# Substitutions at the interface of a nanobody designed against TusB

## The starting interface

The starting design is a nanobody (VHH) that lies across a helix and a neighbouring strand of sulfurtransferase complex subunit TusB from Thalassolituus. All structures and outcomes described here are computational predictions, not measurements.

Target sequence: MILHQILSGKTQTLTDLSTVINPHDGLMLIGDGCYQISNRKLTAMTSNIFARTQDVDCRGLANLAQEIDLKLINDAEWVGLTLRFNKVVSWK

Starting nanobody: EVQLVESGGGLVQPGGSLRLSCAASGFDIDYTRMSWVRQAPGKGLEWVATIFEDGDSTDYVDSVKGRFTISRDNAKKSLYLQMNSLRAEDTAVYYCAALVLIGGRTSEYENYRGQGTLVTVSS

Modelled complex:
């Protein structure tokens, strides 16, 4: 199981991810990666979707995040999340 | 080859103390995020404490703050968990974990975990 950390809001980033992601993998939206909340592919790839609360809030995405199956987490929860996966990969 | 070997577990009374050790080899411990996780009987894994890549920053799950201290001795390639004021709910198998950089064009890390050491807190 891999935790995929998404730092880019570019549509191509999720397109690339879709070729390698396993349904049991985790998906963590960080910084500008939080703009991926509006991408329809997001929830189709996995049910293990997380986003950093601070990054969602500062971008005005809180309402949109509530409309999908996504868990908002703080930095302490983020540390714990990384420990649940065998590998952590960042996508820029 | 990455290896993590925990030791120092045992049976202790409530209010007692234990110090767990983790011997690390096969990677550079100095700039590696290292953690303690635990698994209580019949429960999932719980994060306990982390010492971050800078070697100085630490964080803890709320239930152990003020009682547990994570530390590292880079010369001995060892991670420690000092556990004070132990409670029955601290009973678990404790694992040492490392998020080791494996290289490549993107930042890629692998989690390694040792075999664990049993801590039993009981009267």
């Amino acid at each position: 199981m891999i935790l995929h950390q998404i730092l880019s809001g570019k549509t191509q980033t999720l397109t690339d991810l879709s070729t390698v992601i396993n349904p049991h993998d985790g998906l963590m939206l960080i910084g500008d990666g939080c703009y991926q909340i509006s991408n329809r592919k997001l929830t189709a790839m996995t049910s293990n979707i997380f986003a950093r609360t601070q990054d969602v809030d500062c971008r005005g995405l809180a309402n949109l995040a509530q409309e999908i199956d996504l868990k908002l987490i703080n930095d302490a929860e983020w540390v714990g999340l990384t420990l649940r996966f065998n590998k952590v990969v960042s996508w820029k | 080859e990455v290896q993590l070997v925990e030791s120092g577990g045992g049976l202790v009374q409530p209010g007692g103390s234990l110090r767990l050790s983790c011997a690390a080899s096969g990677f550079d411990i100095d700039y590696t995020r290292m953690s303690w996780v635990r698994q209580a009987p019949g429960k999932g894994l719980e994060w306990v404490a982390t010492i971050f890549e800078d070697g100085d920053s630490t964080d803890y799950v709320d239930s152990v703050k003020g009682r547990f201290t994570i530390s590292r001795d880079n010369a001995k390639k060892s991670l420690y968990l000092q556990m004070n004021s132990l409670r029955a709910e601290d009973t678990a198998v404790y694992y040492c974990a490392a998020l080791v950089l494996i290289g490549g064009r993107t930042s890629e890390y692998e989690n390694y975990r040792g075999q664990g050491t049993l801590v039993t807190v009981s009267s």

Numbering is sequential along each chain and follows no antibody scheme. On the helix side, binder Ser35 (CDR1), Trp47 (framework), Thr50 and Phe52 (both CDR2) cover a largely nonpolar patch around target Val79 and Leu83. On the strand side, CDR3 pairs its backbone with target Asn86, Val88 and Ser90, and binder Glu108 forms a salt bridge with target Lys87. Each variant is made from, and compared with, the running best, initially this design.

## The CDR3 base and the target helix

Leu99→Phe replaces a CDR3 side chain that rests against target Val88. The variant is predicted to bind worse. It has no reliable pose, so crowding by the larger, rigid ring is only a possible explanation.

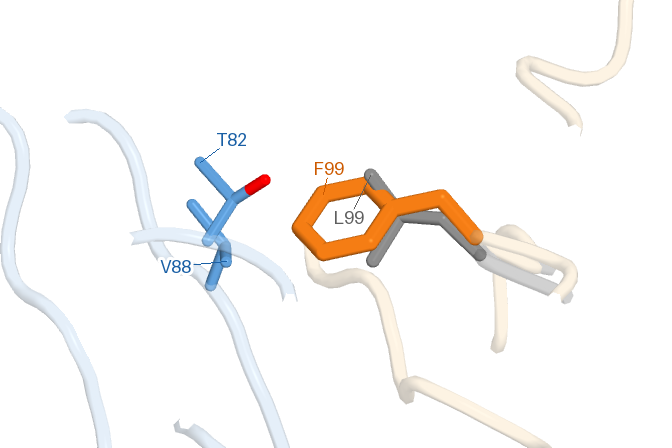
Leu99→Phe near target Thr82 and Val88, with the old side chain gray, the new one orange and target residues blue. Dashes in these pictures mark polar contacts in a single prediction; a bond that most other predictions lack is treated as absent in the text.

Thr106→Phe/Glu108→Gln/Asn111→Trp alters CDR3 more widely. Thr106 has no consistent partner, Glu108 touches target Lys87 and Val89, and Asn111 hydrogen-bonds to the backbone of target Thr82, Phe85 and Asn86. Predicted binding is worse, and the binder cannot be placed with confidence. Losing the salt bridge or the asparagine amide could be responsible, but the effects are not separable.

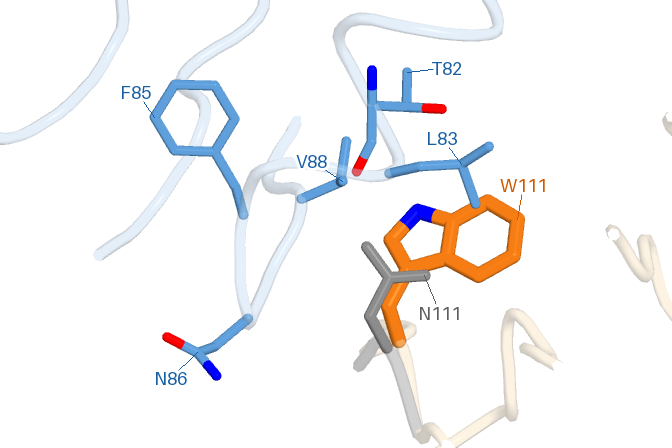
Asn111→Trp overlaid on the earlier pose, near target Thr82, Phe85 and Asn86.

Asn111→Asp changes only the residue that bonds to that stretch of target backbone. This variant is predicted to bind worse, with an uncertain pose. Aspartate keeps the shape of asparagine but its side chain cannot donate hydrogen bonds, so it probably suits backbone carbonyls poorly.

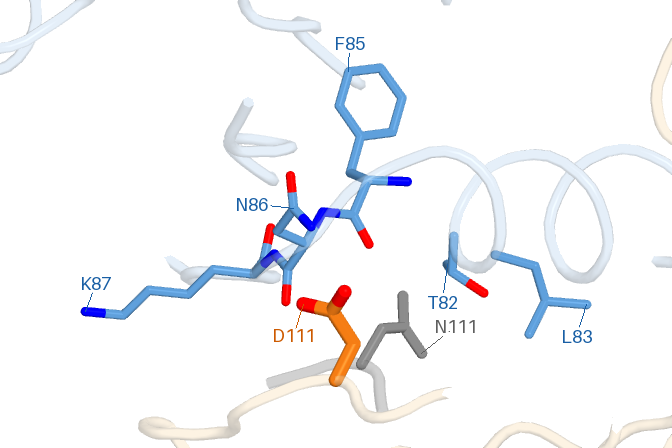
Asn111→Asp overlaid on the earlier pose, near target Thr82, Phe85 and Asn86.

In Arg33→Asn/Ser35→Asp/Leu99→Thr, the original residues respectively graze target Thr82, touch target Leu83 and touch target Val88. The combination is predicted to bind worse. No dependable pose emerges, although added polarity beside nonpolar target side chains is a plausible cost.

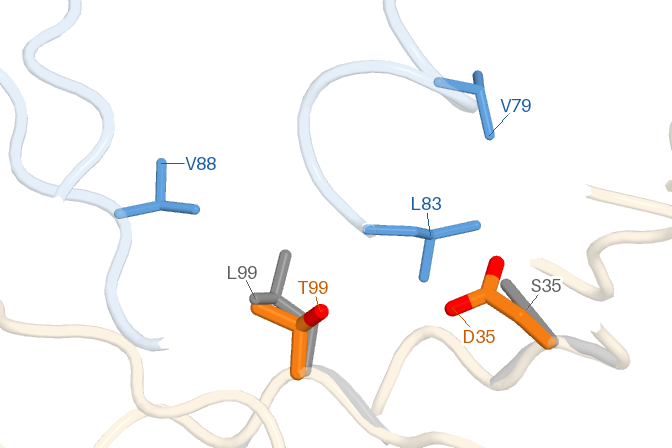
Ser35→Asp/Leu99→Thr overlaid on the earlier pose, with target Val79, Leu83 and Val88.

Leu99→Lys puts a long, charged side chain where leucine meets target Val88. Binding is predicted to be worse, and the new contacts are unresolved. Together with the phenylalanine result, this suggests a preference for a moderately sized aliphatic residue.

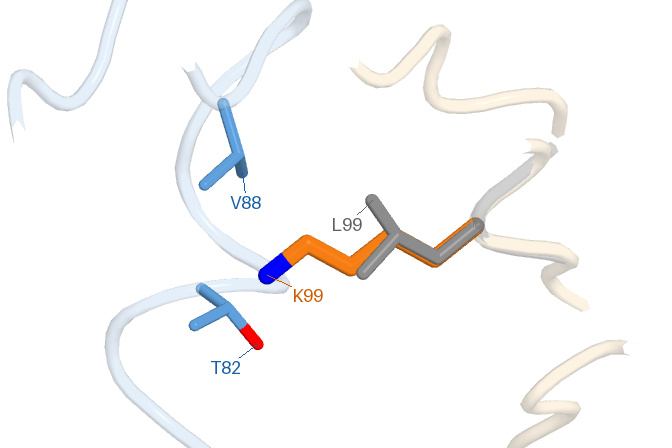
Leu99→Lys overlaid on the earlier pose, with target Thr82 and Val88.

Thr50→Pro replaces a CDR2 residue that sits against target Val79. The variant is predicted to bind worse and cannot be reliably positioned. Proline lacks a backbone NH and may distort the binder strand that supports this face.

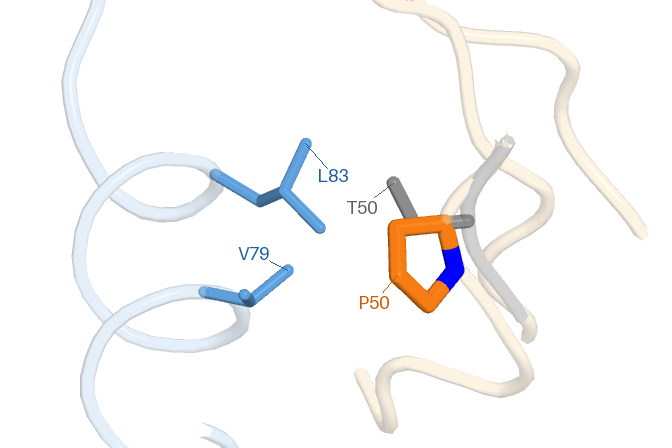
Thr50→Pro overlaid on the earlier pose, with target Val79 and Leu83.

Asp59→Ile exchanges a CDR2 carboxylate that only brushes target Ala76 for a branched hydrocarbon. This variant is predicted to bind better and becomes the running best. Ile59 reaches target Val79, probably extending the nonpolar cover of the helix. Removing a negative charge near target Asp75 may also help.

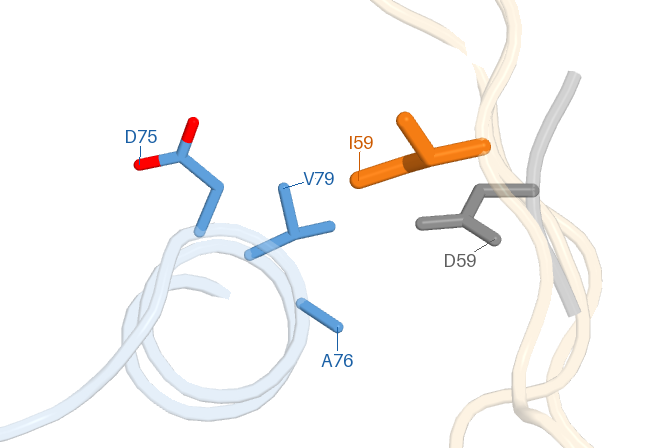
Asp59→Ile beside target Asp75, Ala76 and Val79.

## CDR3 along the target strand

Glu110→Gln neutralizes a residue that lies against target Lys87. Predicted binding is better, and Gln110 joins Ile59 in the running best. It keeps the lysine contact and adds a hydrogen bond to the backbone of target Asn86. The amide's ability to donate a hydrogen bond seems to be worth more here than a negative charge.

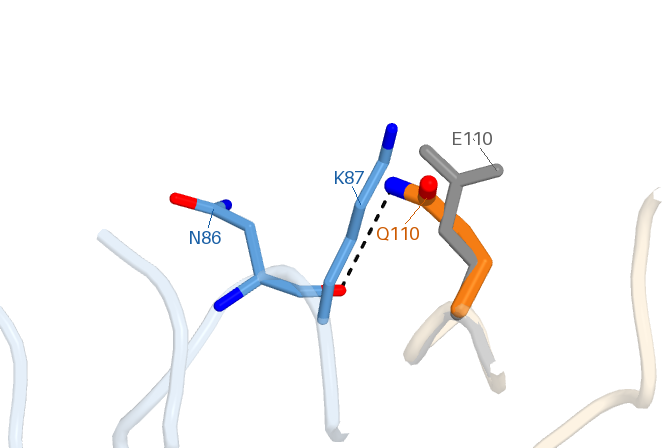
Glu110→Gln beside target Asn86 and Lys87.

Thr106→Pro introduces a rigid ring at a position with no persistent target contact. The variant is predicted to bind about as well as the running best and is not carried forward. Pro106 meets target Val89 and Trp91, and binder Ile59, Glu108 and Tyr109 gain packing, while binder Ser107 loses its packing against target Ser90. The added contacts do not translate into a predicted gain.

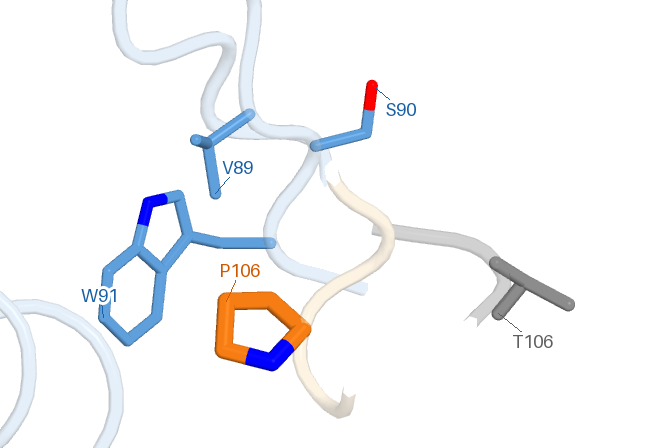
Thr106→Pro near target Val89, Ser90 and Trp91, with the old binder overlaid on the new pose.

Arg33→Lys/Ser107→Ile/Asn111→Gly changes a residue that skims target Thr82, another that pairs with target Ser90, and the asparagine bonded to target Thr82, Phe85 and Asn86. It is predicted to bind far worse, with no trustworthy pose. Loss of the amide would fit the other substitutions of Asn111, although the accompanying changes may contribute.

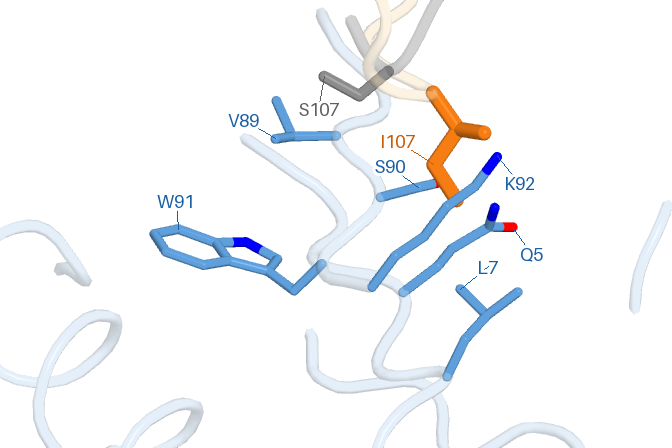
Ser107→Ile overlaid on the earlier pose, with target residues including Ser90, Trp91 and Lys92.

Ser35→Asp/Leu99→Ile/Ser107→Thr replaces residues touching target Leu83, Val88 and Ser90, respectively. Binding is predicted to be far worse. Each new residue keeps its partner, though Thr107 retains only the backbone hydrogen bond. Binder Ile59 loses a contact with target Ala76, and binder Arg33 gains a hydrogen bond to target Thr82. These modest shifts do not explain so large a drop, but burying aspartate against a leucine might.

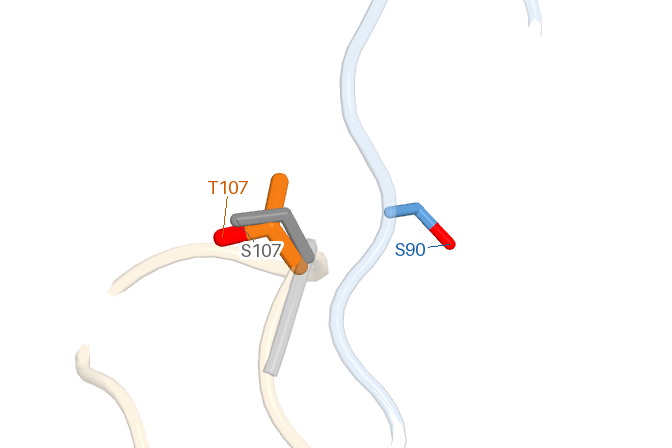
Ser107→Thr beside target Ser90.

Gln110→Tyr places an aromatic ring where glutamine bonds to the backbone of target Asn86 and touches target Lys87. The variant is predicted to bind far worse. Tyr110 keeps the lysine contact but lacks the hydrogen bond, and its bulk may be hard to accommodate beside the paired strands.

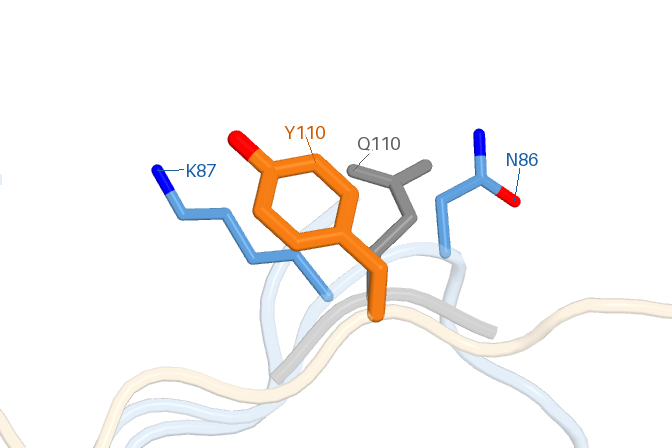
Gln110→Tyr beside target Asn86 and Lys87.

Thr106→Pro/Ser107→Glu/Tyr109→Lys changes the unengaged threonine and the residues paired with target Ser90 and Val88. This combination is predicted to bind far better, and all three substitutions enter the running best. The backbone pairing persists, and Pro106 rests on target Val89 and Trp91. Binder Arg33 bonds to target Thr82 and binder Glu108 gains packing against target Lys87, while binder Gln110 loses its hydrogen bond.

Because proline alone makes little difference, the gain probably requires Glu107, Lys109 or both. Glu107 could be attracted to nearby target Lys92, although no salt bridge appears between them.

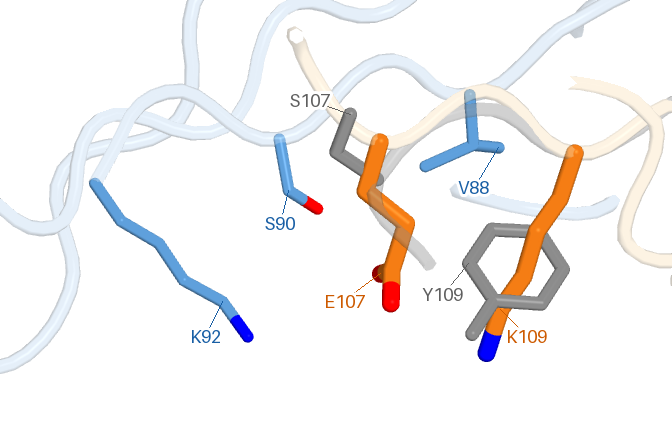
Ser107→Glu/Tyr109→Lys alongside target Val88, Ser90 and Lys92.

Glu107→His replaces the acidic residue whose backbone pairs with target Ser90. Predicted binding is far worse. His107 keeps that bond and packs against target Ser90 and Lys92, and binder Ile102 reaches target Lys87, but binder Pro106 loses target Val89 and Trp91. The cost may come from the missing negative charge, a shifted loop or both.

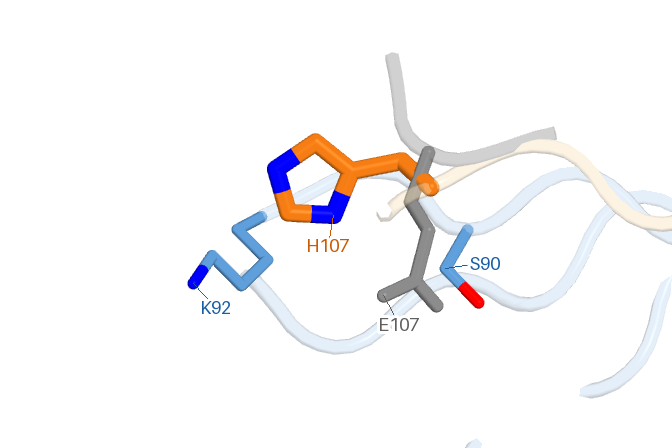
Glu107→His beside target Ser90 and Lys92.

## Across the helix and strand faces

Arg33→Gln/Ser35→Ala/Glu108→Leu spans both faces. Arg33 hydrogen-bonds to target Thr82, Ser35 touches target Leu83, and Glu108 makes the salt bridge with target Lys87 while contacting target Val89. The variant is predicted to bind far worse. Ala35 keeps its contact, but Gln33 only grazes the helix and Leu108 merely rests against the lysine. The lost polar interactions probably outweigh new helix packing by binder Trp47 and Asn111, though no substitution is isolated.

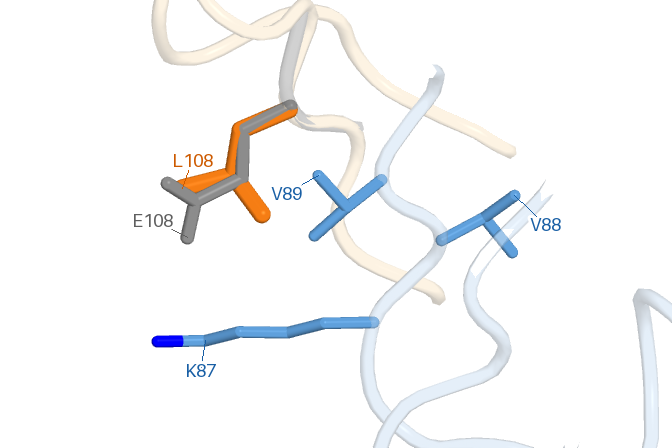
Glu108→Leu beside target Lys87, Val88 and Val89.

In Phe52→Ser/Ile59→Asp/Pro106→Val, the original residues cover target Val79, target Asp75 and Ala76, and target Val89 and Trp91, respectively. This variant is predicted to bind far worse. Ser52 has no lasting contact, and Asp59 and Val106 make only glancing ones. Binder Arg33 loses its hydrogen bond, while binder Trp47, Gln110 and Asn111 gain contacts. Reduced nonpolar packing on both faces is the likely cause.

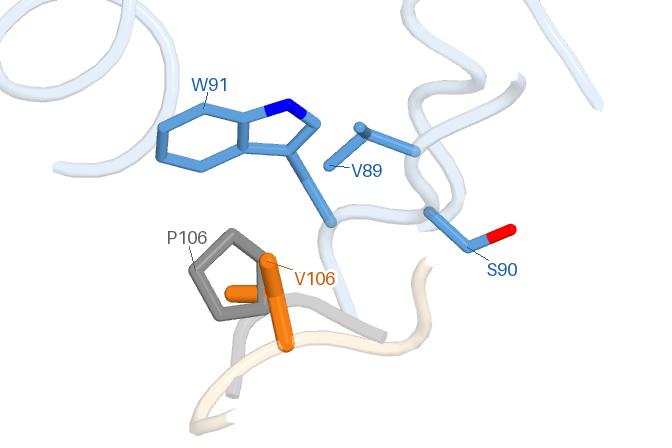
Pro106→Val beside target Val89, Ser90 and Trp91.

## The whole interface

The best design of the series carries Asp59→Ile/Thr106→Pro/Ser107→Glu/Tyr109→Lys/Glu110→Gln. It is predicted to bind far better than the start, with a confidently modelled interface.

Final nanobody: EVQLVESGGGLVQPGGSLRLSCAASGFDIDYTRMSWVRQAPGKGLEWVATIFEDGDSTIYVDSVKGRFTISRDNAKKSLYLQMNSLRAEDTAVYYCAALVLIGGRPEEKQNYRGQGTLVTVSS

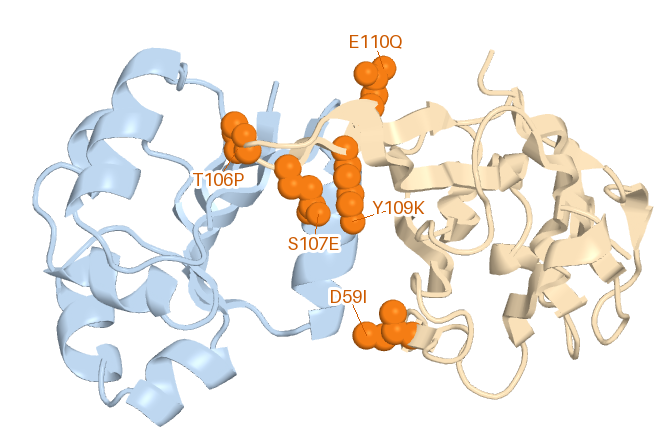
The final complex, with the target pale blue, the binder pale orange and side chains that differ from the start as orange spheres.

On the target helix, the predictions favor a mostly nonpolar cover formed by binder Trp47, Thr50, Phe52 and Ile59, with the small, neutral Ser35 beside target Leu83. Binder Arg33 adds a hydrogen bond to target Thr82, and leucine is preferred at binder position 99, against target Val88.

Along the target strand, they favor backbone pairing through binder positions 107, 109 and 111. The preferred binder side chains are Glu107 near target Lys92, Glu108 against target Lys87, and the neutral amides of Gln110 and Asn111. Support for Pro106, Glu108 and Lys109 comes only from combined substitutions.

The predictions disfavor aspartate at binder positions 59 and 111, and probably at 35. They also argue against proline at 50, phenylalanine or lysine at 99, histidine at 107 and tyrosine at 110.